Reading a minibinder against a DsrE family protein, one swap at a time

What is the target, and how does the starting design sit on it? The target is a DsrE family protein from a Xanthomonadales bacterium, and the binder is a 73-residue minibinder. Structures and outcomes alike are computed: a structure prediction model's view of the interface decides how each variant fares, and no assay has tested any of them.

Target sequence: MKYSLIISPLSENSIAVQQCLQFATALFELNHEIVSVFFHGYAVKYAFESSPGWSKLSKKSVKLLACSTIADDYLSKKKKVAEGFQLAGLGQWLESIESSDKMIEFS

Starting design: MRRVRRLTFEIPLDDGGDEDSTVTITVYEDPDSSSAEVRALLRSLASKTRRARLTERPDSFDLPLAELFAERQ

A model of the two together, with the target as the first chain:
């Protein structure tokens, strides 16, 4: 099965990103395909941090997409996008979902 | 535009935890597809990460896929 994942936590202290990473790892271990993981809301900060778990997934062809609108705030503060992440808008996210069998949101 | 079924689950705070927020997990899938494997994975996730039981809200329903993206703009 093909999955698209989205992470949209409502607070800075949410563990949604960590739970999504564990879910994504379990999907991959069961030979499911992950088309993309989309980072929205408070999750966008993780696109500017080093993460071994997310980095490992990106090396296995999982697209890591961060909301470009929110990411602009980080870029204005001279933060750099972490390896494996790319900035994306709604169109790229829609394309991922349309190619997927299921979409799962962690919030 | 295709239609999807929406299922909503929660992984609540654990019994012995300090301040943790509930994570809401929303699954969108083909109305004709099986949700059995996703439900099993989510139960395992709840048990392993929070020592918690997965709960499901009873309000599953079908909606046009486009409505999901209108909420995120």
């Amino acid at each position: 099965m093909k999955y698209s994942l989205i992470i949209s936590p409502l607070s800075e202290n949410s563990i949604a990103v960590q739970q999504c990473l564990q879910f994504a790892t379990a999907l991959f271990e069961l030979n499911h395909e992950i088309v993309s993981v989309f980072f929205h809301g408070y999750a966008v900060k993780y696109a500017f941090e080093s993460s071994p778990g997310w980095s490992k997934l990106s090396k296995k062809s999982v697209k890591l997409l961060a909301c470009s609108t929110i990411a602009d705030d980080y870029l204005s503060k001279k933060k750099k996008v972490a390896e494996g992440f790319q900035l994306a808008g709604l169109g790229q996210w829609l394309e991922s979902i349309e190619s997927s069998d299921k979409m799962i949101e962690f919030s | 535009m295709r239609r999807v079924r929406r299922l909503t689950f929660e992984i609540p705070l654990d019994d012995g935890g300090d301040e943790d927020s509930t994570v809401t997990i929303t699954v969108y899938e083909d109305p004709d597809s099986s949700s059995a494997e996703v439900r099993a994975l989510l139960r395992s996730l709840a048990s392993k990460t929070r020592r918690a039981r997965l709960t499901e809200r009873p309000d599953s329903f079908d909606l046009p896929l486009a409505e999901l993206f209108a909420e995120r703009q």

In the model, the binder's second strand, V23 to E29, lines up with the target's edge strand from K102 to S107, and the two pair backbone to backbone. Binder V23 also rests on the target's I15, A16 and Q19, I25 on F106, and E29 forms a salt bridge with K102. The binder's first helix sets L41, L42 and L45 near the target's F23, L30, Q19 and Q22, while E37 hydrogen-bonds H32. Its second helix brings L65, F69 and R72 to the target's W93, L94 and I97, with R72 also salt-bridged to E105. Near the binder's start, the side chain of R2 reaches the backbone of I97 and S100. This design is the first incumbent, the one each variant must beat.

Would T49->Q tighten or loosen the grip on the target? Neither, likely: predicted binding is about the same, and the incumbent stays. T49 sits in a loop after the first helix, where it hydrogen-bonds the target's Q19. The longer Q49 gives up that bond for slight contact with I15, Q19 and Q22. Perhaps one polar bond at this margin counts for little.

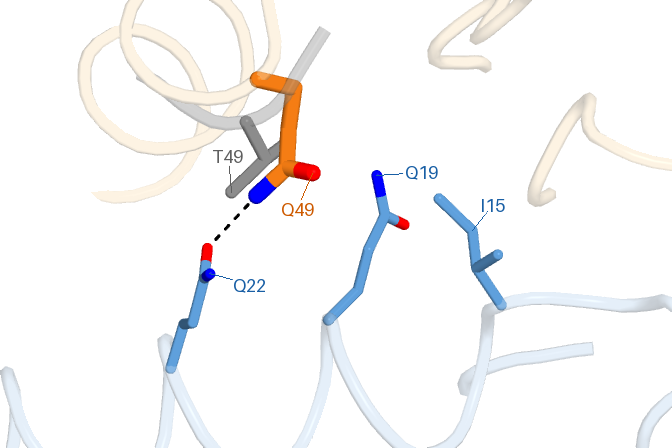
Close-up of T49->Q, with the old side chain in gray, the new one in orange and the target's I15, Q19 and Q22 in blue. Only one of the repeated predictions is pictured each time, with dashes for its possible hydrogen bonds; the text follows the consensus of the predictions, so the two can differ.

Do I11->N, R50->Y and L68->W together bring about stronger binding than the incumbent's? No, binding is predicted to weaken, and the swaps are dropped. All three gain contacts: N11 hydrogen-bonds the target's Q19, Y50 touches Q19, and W68, on the second helix, reaches I6, W93 and M103. Against that, L45 and T49 lose their hold on Q19, and R2 loses its bond to S100. One possible reason is that the bulkier side chains disturb their neighbours, but the trio can't be separated.

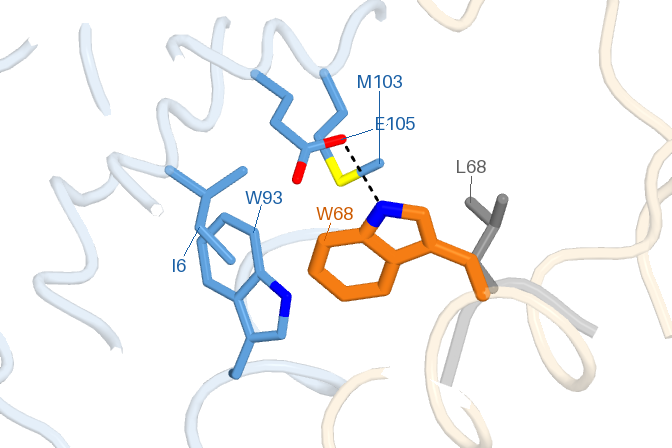
Close-up of L68->W, with the target's I6, W93, M103 and E105.

Does L41->I sacrifice binding strength? No, strength is predicted to hold about level, and the incumbent remains. L41 lies on the first helix against the target's F23 and L30. I41 keeps both and adds A26, while L45 lets go of Q19. The two side chains are equally greasy and the same size, which probably explains the small effect.

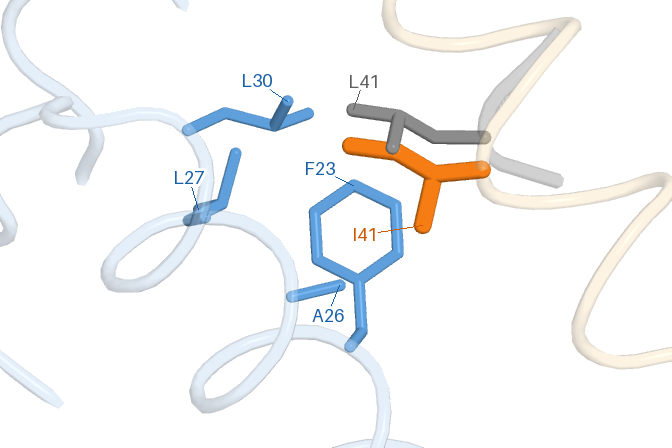
Close-up of L41->I, with the target's F23, A26, L27 and L30.

Would V27->I, E37->H and T49->G tighten or loosen the grip? Loosen it, and by a large margin in the prediction, so none is kept. I27 still covers the target's I104 from the strand. H37, however, has no steady contact where E37 had held H32, and G49 has no side chain with which to bond Q19. Losing the acidic partner of H32 may be part of the cost, though the variant doesn't isolate it.

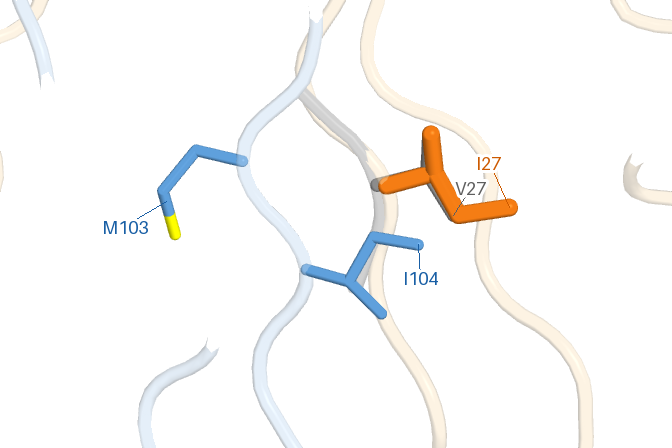
Close-up of V27->I in this variant, with the target's M103 and I104.

Does S21->G bring about stronger binding than the incumbent's? No; predicted binding roughly matches it, and the swap isn't carried forward. S21 is in the loop before the second strand and has no steady contact with the target, before or after. R2 loses its bond to the backbone of I97, yet the prediction hardly moves. With no contact at stake, a small effect is unsurprising.

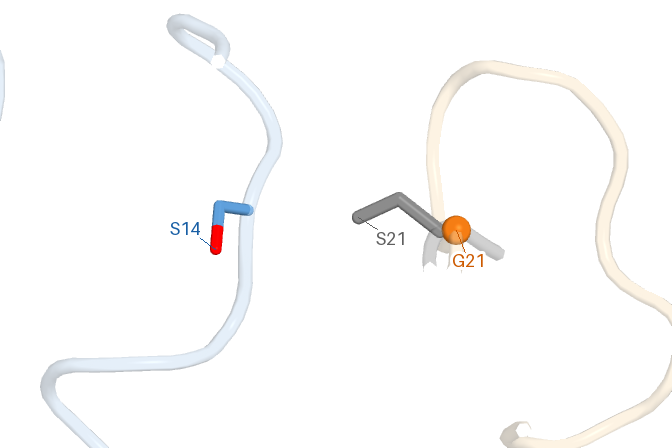
Close-up of S21->G, with the target's S14.

Do L13->I, L41->I and F69->K sacrifice binding strength? No, predicted strength improves, and all three swaps are carried into a new incumbent. I13, in a loop, now meets the target's I15. I41 again covers F23, A26 and L30. On the second helix, F69 had lain on W93, L94 and I97; K69 keeps L94 and I97 and adds a salt bridge with E98. Opposite charges meeting there may help, but since L41->I alone changed little, the gain could come from L13->I, F69->K or the combination.

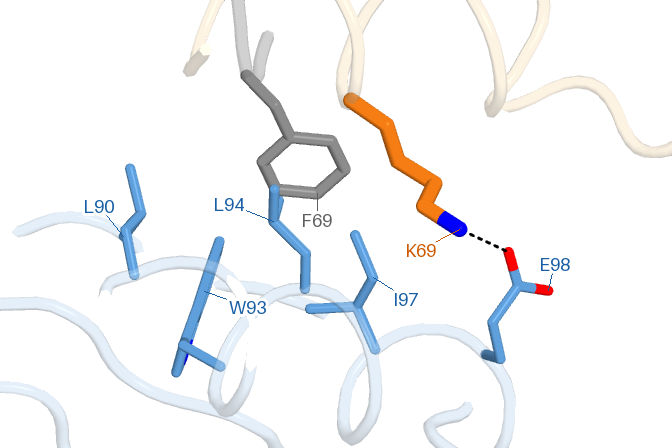
Close-up of F69->K, with the target's L90, W93, L94, I97 and E98.

Would T26->S, E37->K and R72->K tighten or loosen the grip? Loosen it, with a large predicted drop, so the incumbent stands. S26 keeps its backbone pairing with the target's E105, and K72 keeps the salt bridge to E105 but loses L94. K37 still touches H32, without the hydrogen bond or the contact with L30. R2 also loses its bonds to I97, S100 and D101. The shared loss of contacts fits the drop, but no single swap can be blamed.

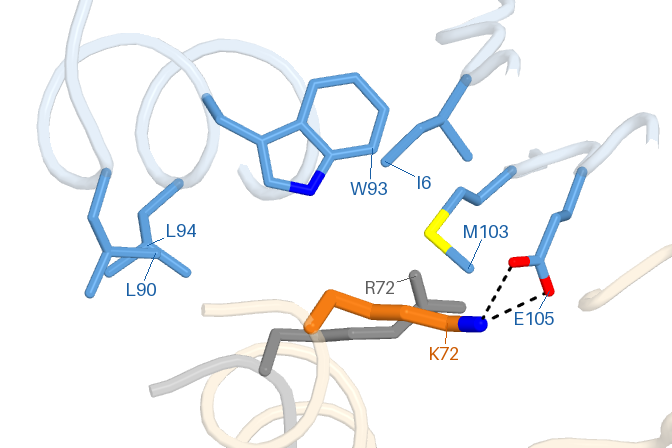
Close-up of R72->K, with the target's I6, L90, W93, L94, M103 and E105.

Does I25->Y bring about stronger binding than the incumbent's? No, binding is predicted to weaken greatly, and I25 stays. From the middle of the pairing strand, I25 covers the target's F106. Y25 still does, and even adds a hydrogen bond to Q19, but all of R2's backbone bonds disappear. A larger, more polar side chain may fit poorly here; the local contacts alone don't explain so large a fall.

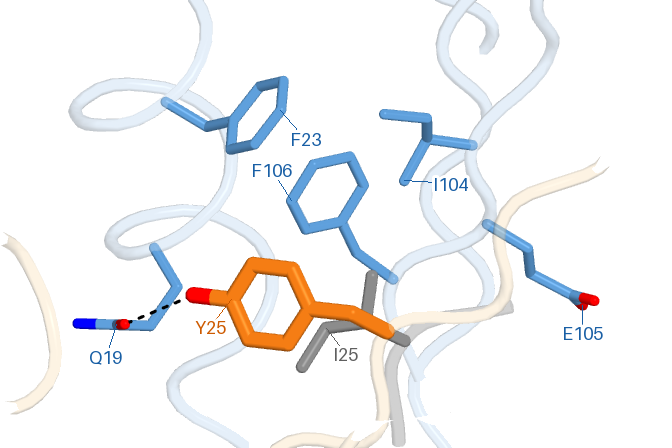
Close-up of I25->Y, with the target's Q19, F23, I104, E105 and F106.

Does V27->I, now on its own, sacrifice binding strength? No, strength is predicted to be about the same, and the incumbent is unchanged. Both V27 and I27 rest on the target's I104. One extra carbon on an already greasy side chain seems to matter little, which makes this swap an unlikely sole cause of the earlier large loss it was part of.

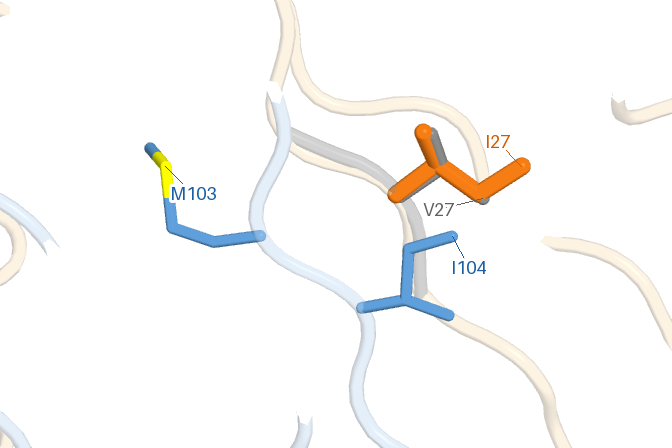
Close-up of V27->I as a single swap, with the target's M103 and I104.

Would Y28->I, L42->W and L45->T tighten or loosen the grip? Loosen it, by a large predicted margin, and the swaps are discarded. In the incumbent, Y28 pairs with the target's M103 and also covers it, L42 lies on F23, and L45 on Q22 and F23. For this variant the model settles on no reliable placement, so the new contacts can't be read. Three changes at contacting positions may be too many at once, but which one does the harm is unknown.

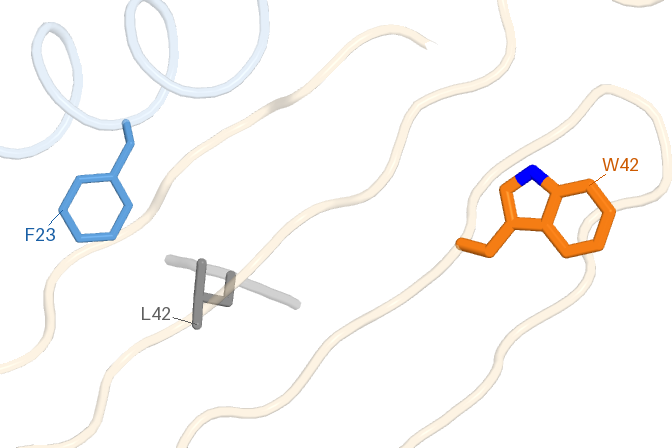
Close-up of L42->W, with the variant laid onto the earlier design's pose beside the target's F23.

Does V23->T bring about stronger binding than the incumbent's? No, it is predicted to be weaker, and V23 remains. At the start of the pairing strand, V23 covers the target's I15, A16 and Q19. T23 hydrogen-bonds Q19 but no longer covers I15 or A16. The likely reason is that a more polar side chain suits this greasy patch less well, and the new bond doesn't make up for it.

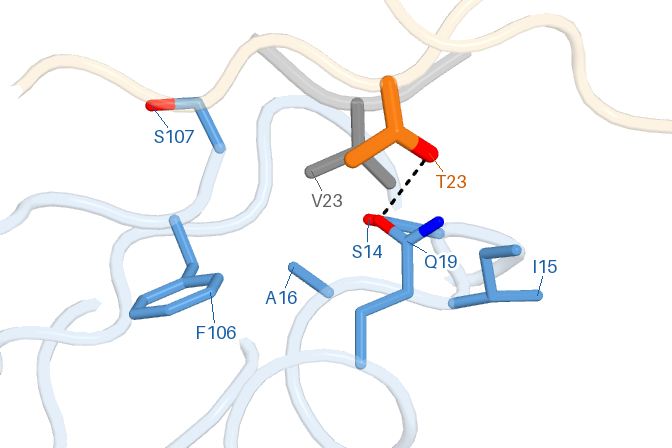
Close-up of V23->T, with the target's S14, I15, A16, Q19, F106 and S107.

Does T26->E sacrifice binding strength? Yes, some strength is predicted to be lost, and T26 is retained. The backbone pairing with the target's E105 survives, but E26 places a second negative charge close to that of E105. Repulsion between like charges is the probable reason. R2's backbone bonds go too.

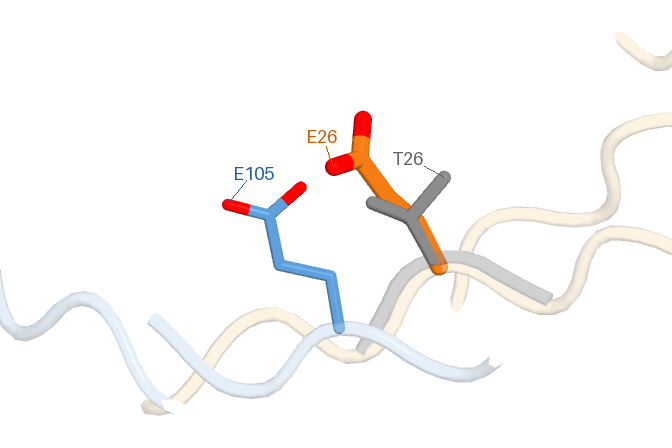
Close-up of T26->E, with the target's E105.

Would A46->V, L68->V and K69->E tighten or loosen the grip? Neither, likely: the prediction is about level, and the incumbent carries on. V46 and V68 make no steady contact with the target. E69 still lies along L94 and I97, but now faces E98 with a like charge where K69 had a salt bridge. One might expect a penalty; perhaps the greasy contacts offset it, or another swap does. The contacts don't settle it.

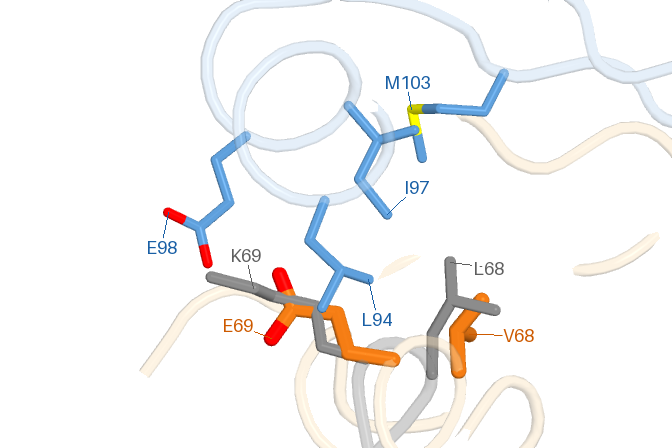
Close-up of K69->E and L68->V, with the target's L94, I97, E98 and M103.

Does L65->Q bring about stronger binding than the incumbent's? No, binding is predicted to weaken, and L65 stays. On the second helix, L65 covers the target's I97. Q65 has no steady contact, and R2's bonds to the nearby backbone vanish as well. A polar side chain is probably a poor replacement beside greasy I97.

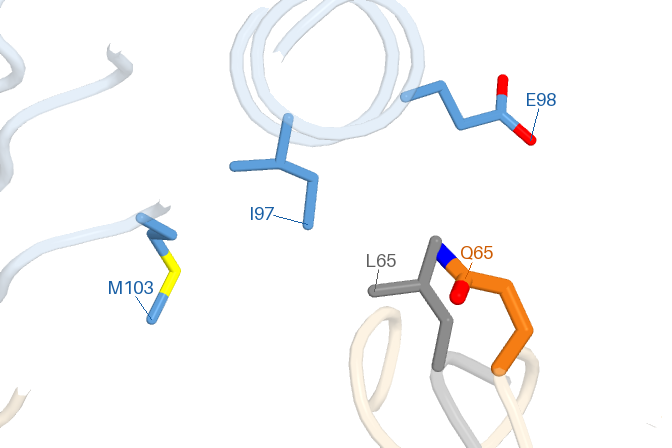
Close-up of L65->Q, with the target's I97, E98 and M103.

Does E19->K sacrifice binding strength? No, predicted strength is about the same, and the incumbent is kept. This loop residue touches nothing on the target in either form, so even a full reversal of charge appears to matter little.

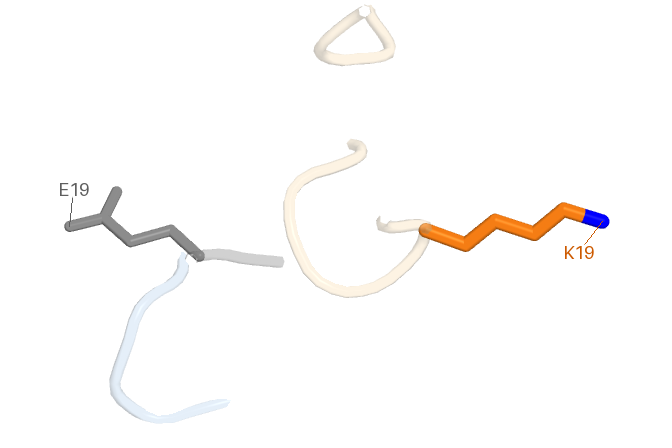
Close-up of E19->K, with the old binder laid onto the new pose and no target residue close enough to be drawn.

Would Y28->K, E37->L and L68->F tighten or loosen the grip? Loosen it, according to the prediction, so all three are set aside. K28 keeps both its pairing and its contact with the target's M103, and F68 gains firmer contact with M103. L37 still touches H32 but loses the hydrogen bond and L30, and R2's backbone bonds are gone. Losing the polar link to H32 may contribute, but the swaps are not separated.

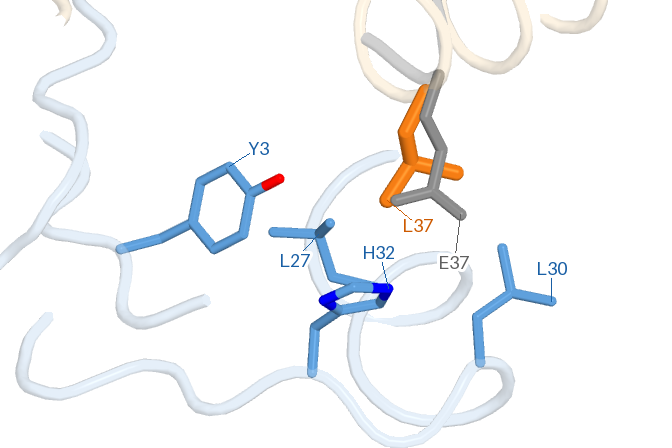
Close-up of E37->L, with the target's Y3, L27, L30 and H32.

Does R72->Y bring about stronger binding than the incumbent's? Yes, stronger binding is predicted, and Y72 is carried forward. On the second helix, R72 touches the target's L94 and forms a salt bridge with E105. Y72 trades that bridge for a hydrogen bond to E105 and spreads over I6, W93 and L94. An aromatic ring that also carries a polar group plausibly suits this mixed spot, enough to outweigh the loss of L65's contact with I97.

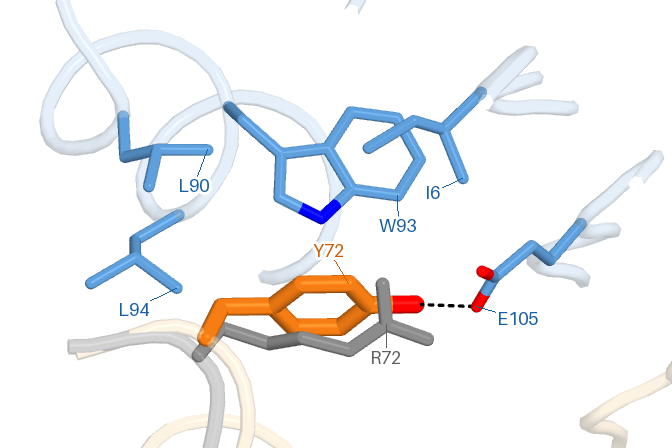
Close-up of R72->Y, with the target's I6, L90, W93, L94 and E105.

Which design comes out best overall? It is this last incumbent, which differs from the start by L13->I, L41->I, F69->K and R72->Y, and is predicted to bind far better than the start.

Final design: MRRVRRLTFEIPIDDGGDEDSTVTITVYEDPDSSSAEVRAILRSLASKTRRARLTERPDSFDLPLAELKAEYQ

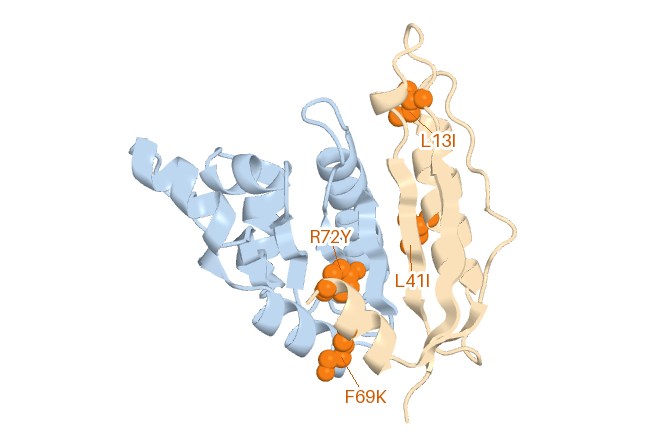
The whole final complex, with the target in pale blue, the binder in pale orange and the side chains that differ from the start as orange spheres.

What, then, does this target want from a binder? The predictions favor a strand that pairs with the target's K102 to S107 and carries modest, greasy side chains where it meets the surface: V23 over I15 and A16, I25 over F106, and V or I at 27 over I104. They disfavor T at 23, Y at 25 and, beside the target's E105, the acidic E at 26.

On the first helix, either L or I serves at 41 against F23 and L30. E37 looks worth keeping for its bond to H32, since H, K and L there all appear in weaker variants, though always alongside other swaps. Y28, L42 and L45 are best left alone for a similar reason, with the same doubt.

On the second helix, the predictions favor greasy L65 near I97 and aromatic Y72, which meets W93 and still bonds E105. Position 69 is less clear: K arrives with an improvement and can pair with E98, yet E, in company, does about as well. R2's bonds to the target's backbone often vanish in weaker variants, but losing only the one to I97 appears tolerable. Loop positions 19 and 21, which don't touch the target, offer little to gain from the swaps tried.